# Design review of a minibinder against a Ruminococcus KNR4-like protein

A binder at this site had to cover hydrophobic side chains while also accommodating acidic groups and the exposed backbone of a glycine-rich loop. The target was the cell wall assembly/cell proliferation coordinating protein (KNR4-like protein) from Ruminococcus. All structures and binding outcomes here were computed, not measured.

Target sequence: MEIFDRFEFAEPYRGEPIEDVGGVLLPEDYLAFMHEHDGGEGEVCGTYLVLFPLEDLKMVTDNYDAAELLPGCVIIGGDGGGELYGVDENGRYFNVPAMIDRKDITYLGDSFEAFIKNAAAMWEGDG

Starting 81-residue minibinder: MSVEEKLRKLEAVFEKYQSLARQIENYPPNAKGERFVEKYLRKAAKLDEEDRKKALDLMIKRIKAQIVNLQGSLARRAARQ

Folding the sequences together gives this model.
Amino acid sequence: MEIFDRFEFAEPYRGEPIEDVGGVLLPEDYLAFMHEHDGGEGEVCGTYLVLFPLEDLKMVTDNYDAAELLPGCVIIGGDGGGELYGVDENGRYFNVPAMIDRKDITYLGDSFEAFIKNAAAMWEGDG
Amino acid sequence: MSVEEKLRKLEAVFEKYQSLARQIENYPPNAKGERFVEKYLRKAAKLDEEDRKKALDLMIKRIKAQIVNLQGSLARRAARQ
Repeated sequence: MEIFDRFEFAEPYRGEPIEDVGGVLLPEDYLAFMHEHDGGEGEVCGTYLVLFPLEDLKMVTDNYDAAELLPGCVIIGGDGGGELYGVDENGRYFNVPAMIDRKDITYLGDSFEAFIKNAAAMWEGDG
Repeated sequence: MSVEEKLRKLEAVFEKYQSLARQIENYPPNAKGERFVEKYLRKAAKLDEEDRKKALDLMIKRIKAQIVNLQGSLARRAARQ
């Protein structure tokens, strides 16, 4: 409920249906959120969250060389600084630094809600 | 290009990133962006010259990717008005 209190939601997605990026299926709960709000950014659970518009996901994933460096993954957002968020081909959400090394992946759960809460928990541990 | 020239280029792209980030109200503190650059510069300093150059090129590329994303954020904010 209060999770997105200071988050600036984008408009609903109006484009062509999108189920995958480069053959990697996007999780249904993430797509449900993005259907109502095609991205956005702001504070969520005391952290800063950027969710990129669906039309930009392929470009963003390619810009970080993630199709090569993280096969089977799609970058969906970030913290506005040096951390990225993504999903893998098994529907798991994760964090990885923008200086991508597959060994630095931290899994953040297999639901959109868990992803948000675990991302916030990561930032508390950084303090 | 020398390590020194790549460092100057890195500084320039990072300054551009910070300038754009300041245009977004409540965007994350620059300290987090500075930690990212500082952390990887520290790691790069321990590499031999060839690997250090590659690390700096990668850092520049990553900051440019973040600039593109930030420009997207600015454009979307402008369209909402």

The binder met the target mainly through its second and third helices. Below, residues belong to the binder unless marked as the target's. Each variant was made from the best design so far, and its mutations were discarded unless stated otherwise.

1. Phe36Leu+Tyr40Ile replaced two aromatics in helix 2. Both had rested on target Met99, and Phe36 also on target Gly82 and Ala98. The bottom line was much poorer predicted binding. The variant could not be placed reliably on the target, perhaps because smaller aliphatic side chains covered the methionine less well.

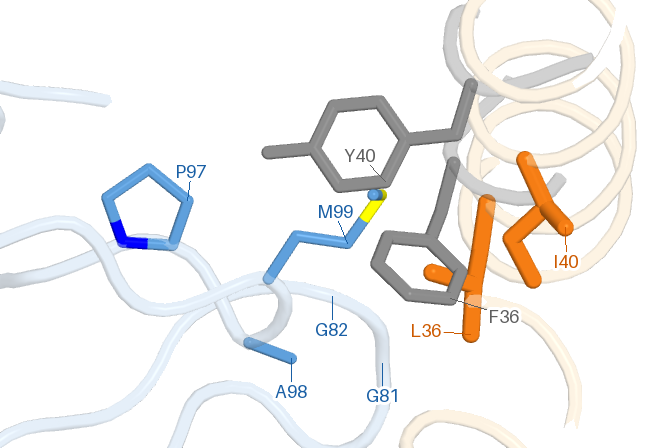
Phe36Leu+Tyr40Ile near target Gly82, Ala98 and Met99, with old side chains gray, new ones orange and target residues blue. These views use one predicted model apiece and draw its polar contacts as dashes; a bond that most other predictions lack is treated as absent in the text.

2. Asn26Ser+Arg35Lys+Phe36Asp changed a loop residue grazing target Tyr48, an arginine paired with target Asp126, and the ring on target Met99. With these mutations, modelled association seemed to deteriorate sharply. No dependable arrangement emerged, and a charge in the ring's hydrophobic seat was a plausible cause.

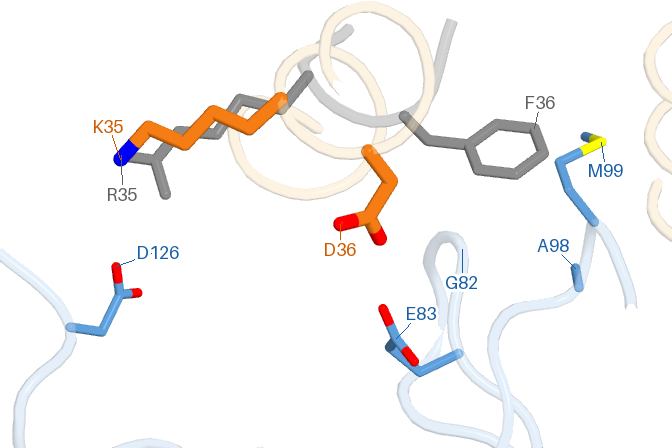
Arg35Lys+Phe36Asp near target Ala98, Met99 and Asp126.

3. Tyr27Phe+Arg62Tyr+Ala65Phe altered a loop tyrosine lying on target Tyr48 and Gly80, and two helix 3 residues against target Tyr64. Arg62 had also paired with target Asp65 and hydrogen-bonded to the backbone of target Tyr64 and Ala98. Predicted binding suffered. The new contacts were uncertain, but the added rings may have crowded the site while sacrificing the arginine's polar bonds.

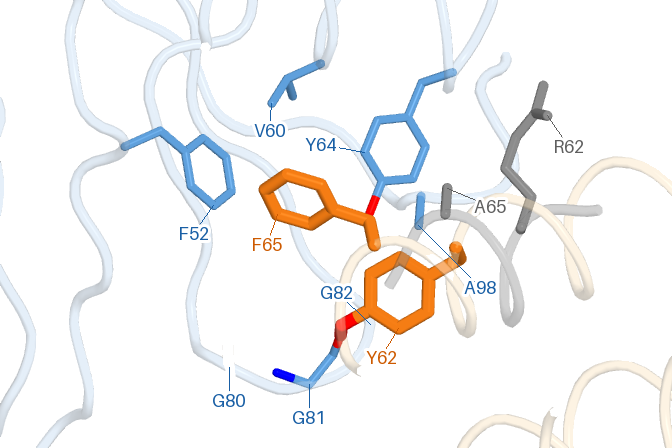
Arg62Tyr+Ala65Phe near target Tyr64, Gly81 and Ala98.

4. Leu58Val+Asn69Met changed two helix 3 residues: Leu58 had touched target Met99, while Asn69 had lain on target Phe52 and hydrogen-bonded to target Tyr64. The pair likely made a looser binder, by prediction. Its placement was unresolved; valine may have fallen short, and methionine probably could not replace the hydrogen bond.

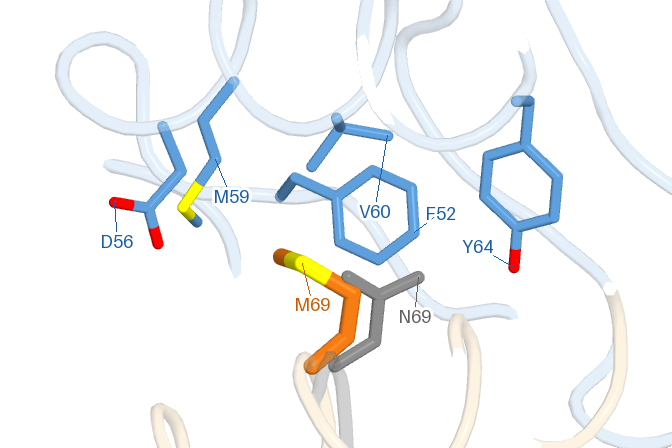
Asn69Met near target Phe52, Val60 and Tyr64.

5. Asn26Gly+Gln66Glu+Asn69Pro replaced the asparagines beside target Tyr48 and Phe52, and a helix 3 glutamine that touched target Tyr64 and bonded to the backbone of target Gly81. The set was predicted to be highly detrimental to binding. No credible complex formed in the model. Proline probably distorted the helix, and glutamate may have suited the backbone carbonyls poorly.

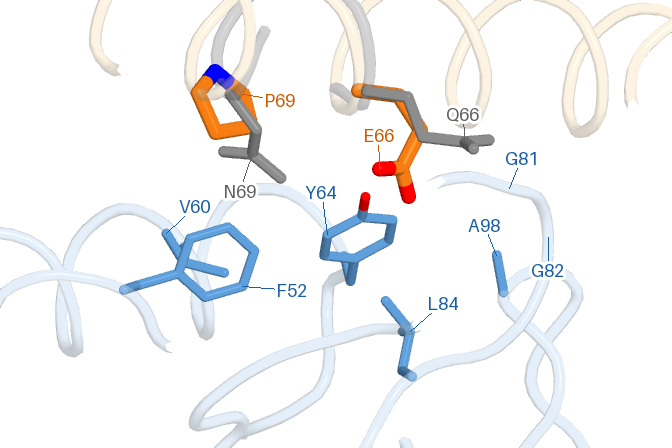
Gln66Glu+Asn69Pro laid onto the earlier design's pose, near target Phe52, Tyr64 and Gly81.

6. Lys61Asn+Arg76Ile exchanged the helix 3 residues salt-bridged to target Asp65 and Asp56, respectively. The computed verdict was far poorer binding. The binder found no clear position, plausibly because neutral side chains no longer complemented those acids.

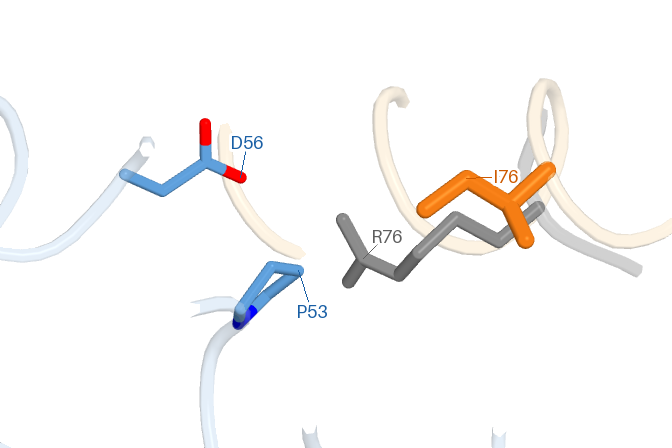
Arg76Ile laid onto the earlier design's pose, near target Pro53 and Asp56.

7. Arg62Lys+Ala65Leu changed two neighbours of target Tyr64, keeping a positive charge opposite target Asp65. Association seemed to weaken greatly in the prediction, and the new contacts could not be trusted. Lysine may have been unable to reproduce arginine's hydrogen bonds to the target backbone, or leucine may have been too bulky.

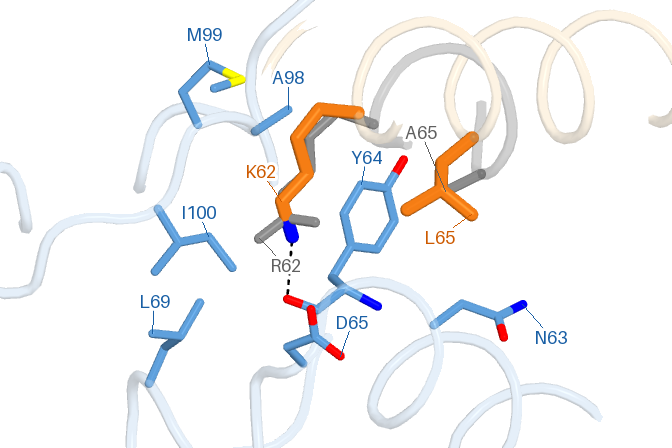
Arg62Lys+Ala65Leu near target Tyr64, Asp65 and Ala98.

8. Tyr27Leu+Arg62Asp+Arg76Gln replaced the ring on target Tyr48 and the arginines paired with target Asp65 and Asp56. Modelled binding suffered badly. The geometry was left uncertain, but lost salt bridges and repulsion between Asp62 and target Asp65 were likely contributors.

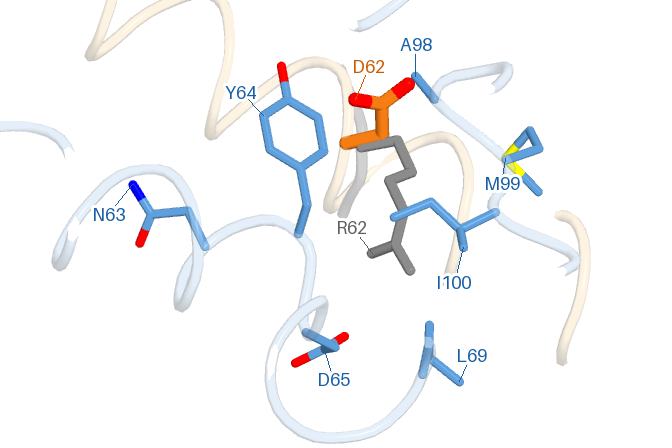
Arg62Asp laid onto the earlier design's pose, near target Tyr64, Asp65 and Ala98.

9. Lys61His+Arg62Phe put rings in place of the charged partners of target Asp65. This was expected to make a much looser binder. No reliable fit was found, suggesting that ring packing was no substitute for charge pairing and hydrogen bonds here.

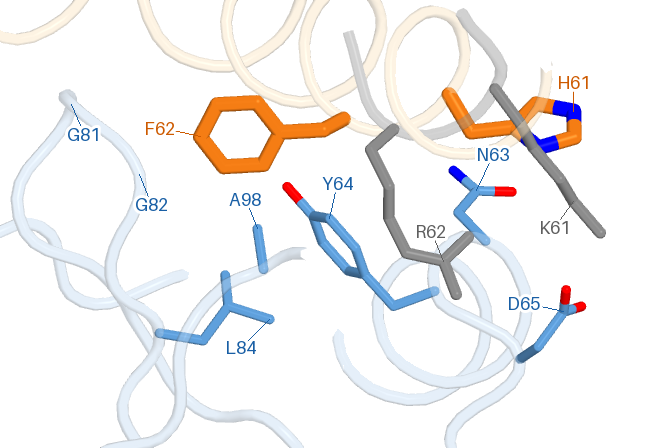
Lys61His+Arg62Phe near target Tyr64, Asp65 and Ala98.

10. Tyr40Val+Arg77Tyr changed a ring on target Met99 and a helix 3 arginine that only brushed target Glu8. The computed effect on binding was strongly detrimental. Placement was doubtful; valine possibly left the methionine exposed, although losing a positive charge near target acids could also have mattered.

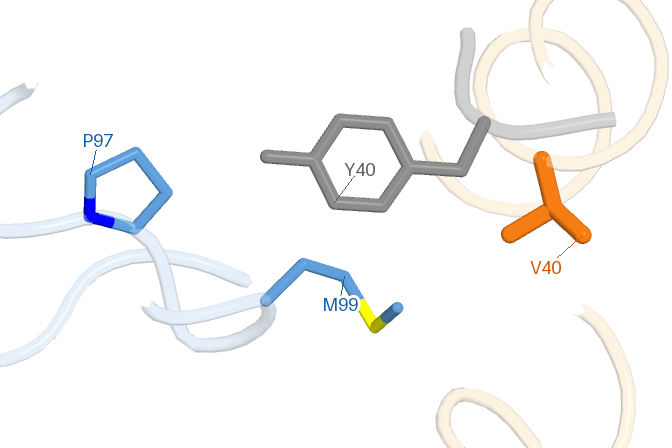
Tyr40Val laid onto the earlier design's pose, near target Pro97 and Met99.

11. Pro28Ile+Tyr40Arg+Leu58Phe replaced the proline opening helix 2, which lay on target Tyr48 and Gly80, and two residues touching target Met99. The upshot was much poorer predicted binding. No convincing complex emerged. Charge and bulk may have spoiled the packing around the methionine, or the start of the helix may have shifted.

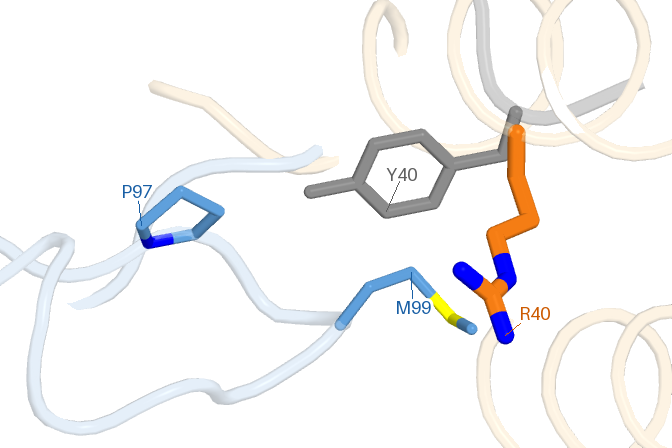
Tyr40Arg laid onto the earlier design's pose, near target Pro97 and Met99.

12. Lys54Ala+Asn69Asp changed a helix 3 lysine without lasting target contact and the asparagine beside target Phe52 and Tyr64. With this pair, predicted association seemed to improve greatly, and both mutations were carried forward. Ala54 made no consistent contact, Asp69 kept the asparagine's packing and hydrogen bond, and Gln66 lost its bond to target Gly81. These contacts did not explain the gain. A carboxylate might accept a stronger hydrogen bond from the target tyrosine, but neither mutation was tested alone.

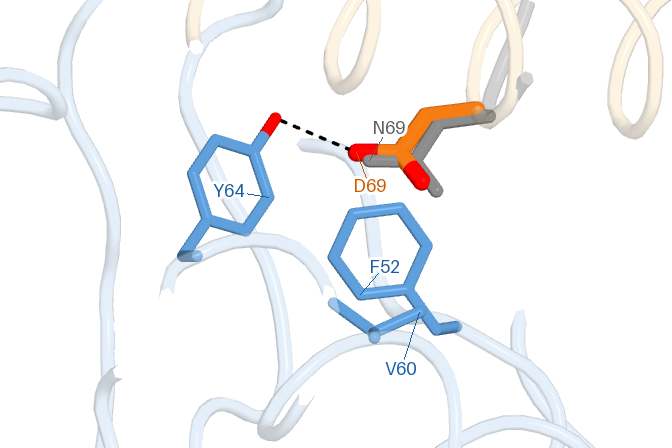
Asn69Asp near target Phe52, Val60 and Tyr64.

13. Pro28Ala+Arg35Val+Phe36Met altered the proline on target Tyr48, an arginine now bonded to the backbone of target Gly127, and the ring on target Met99. Computed binding suffered heavily, with no well-defined placement. As in the other variants at position 36, losing the flat, rigid ring was a possible cause, though accompanying mutations clouded that inference.

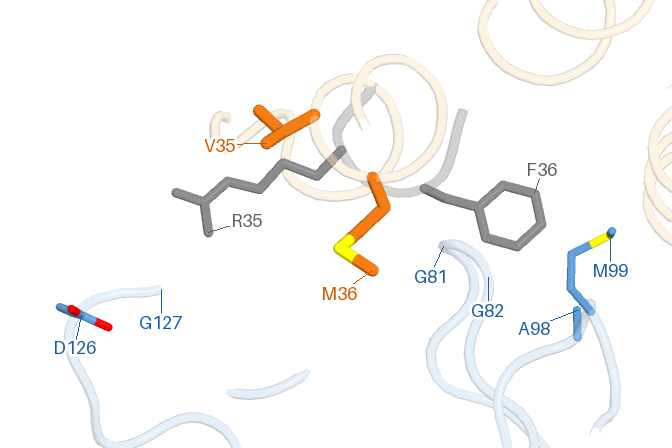
Arg35Val+Phe36Met laid onto the earlier design's pose, near target Gly82, Met99 and Gly127.

14. Tyr17Phe+Gly33Ala+Leu74Ile changed one residue in each helix. Tyr17 had hydrogen-bonded to the backbone of target Gly80, Gly33 had skimmed target Gly81, and Leu74 had no regular partner. The prediction was a tighter binder, which became the best design so far. Phe17 only grazed target Gly80, Ala33 settled on target Gly81, and Ile74 remained unengaged. Pro29 gained packing on target Tyr48 and Gly80, as did Asp69 on target Tyr64, while Tyr27 drew away from target Gly80 and Lys32 from target Trp123. A snugger fit against the glycine loop may have outweighed the lost hydrogen bond.

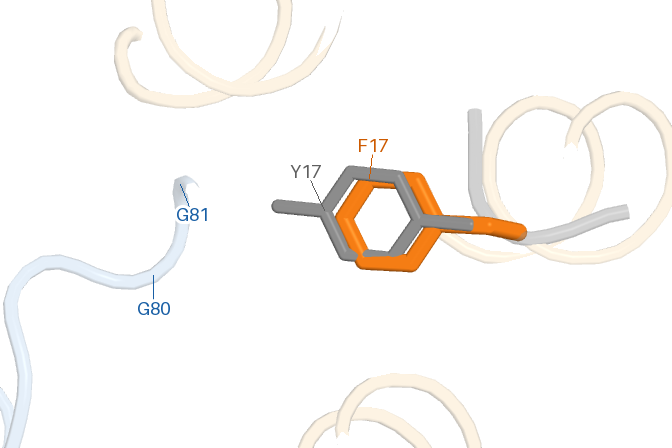
Tyr17Phe near target Gly80 and Gly81.

15. Phe17Tyr+Ala33Gly+Asp69Asn restored the starting residues at positions facing target Gly80, Gly81 and Tyr64, leaving Ala54 and Ile74 in place. This was predicted to be very detrimental to binding. Tyr17, Tyr27 and Gln66 regained their original hydrogen bonds to the target's glycine loop, but Gly33 and Pro29 lost their packing, and Asn69 bonded to target Tyr64 without packing on it. At least one of Phe17, Ala33 and Asp69 therefore appeared to matter, and the restored bonds did not seem to compensate.

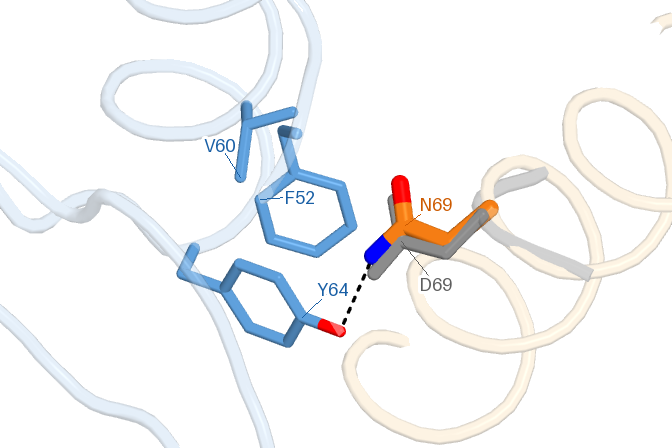
Asp69Asn near target Phe52, Val60 and Tyr64.

16. Ala55Met+Arg76Tyr changed a helix 3 alanine at the fringe of target Met99 and the arginine that lay on target Pro53 and paired with target Asp56. The bottom line was far poorer modelled binding. The binder sat differently, with Met55 making no lasting contact and Tyr76 hydrogen-bonding to target Asp56 while packing on it and on target Met59 and Val60. These contacts apparently could not replace the salt bridge and the earlier fit.

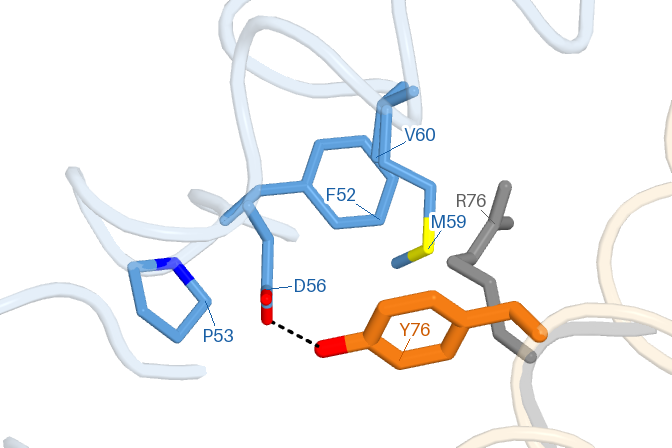
Arg76Tyr near target Asp56, Met59 and Val60, with the old binder laid onto the new pose.

17. Lys32Leu+Gln66Ile made two polar residues hydrophobic. Lys32, in helix 2, had paired with target Asp79 and touched target Gly81, while Gln66 had hydrogen-bonded with target Tyr64 and Gly82. Predicted association seemed to deteriorate severely. No trustworthy arrangement resulted, perhaps because the target's acid and loop backbone were left without polar partners.

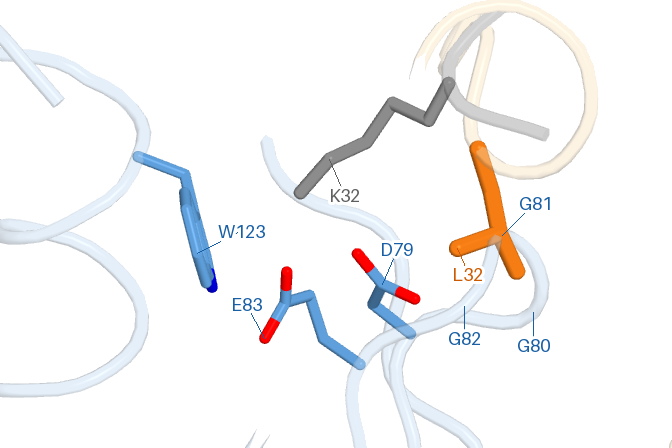
Lys32Leu laid onto the earlier design's pose, near target Asp79, Gly81 and Trp123.

The best design overall was variant 14, which carried Tyr17Phe+Gly33Ala+Lys54Ala+Asn69Asp+Leu74Ile. It was predicted to bind far better than the start, through a confidently modelled interface.

Final sequence: MSVEEKLRKLEAVFEKFQSLARQIENYPPNAKAERFVEKYLRKAAKLDEEDRKAALDLMIKRIKAQIVDLQGSIARRAARQ

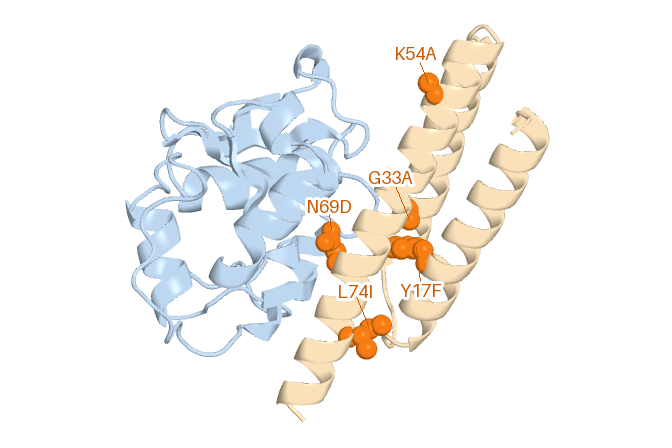
The whole final complex, with the target pale blue, the binder pale orange and side chains differing from the start as orange spheres.

The predictions favored a hydrophobic cradle for target Met99, built from aromatic Phe36 and Tyr40 with Leu58 and Met59. Around target Tyr64 they favored arginine at 62, a small residue at 65, glutamine at 66 and a short hydrogen-bond acceptor, aspartate, at 69. Against target Tyr48 and the glycine loop, they preferred close packing from Tyr27, Pro28, Pro29 and Ala33.

They also favored positive residues opposite the target's acids: Lys32 for target Asp79, Lys61 and Arg62 for target Asp65, Arg76 for target Asp56, Arg77 for target Glu41 and Arg80 for target Glu8. Because mutations always came in groups, each positional preference remained an inference. Within that limit, the predictions argued against shrinking or charging the methionine cradle, replacing Arg62 or Arg76, enlarging Ala65, or putting proline into helix 3.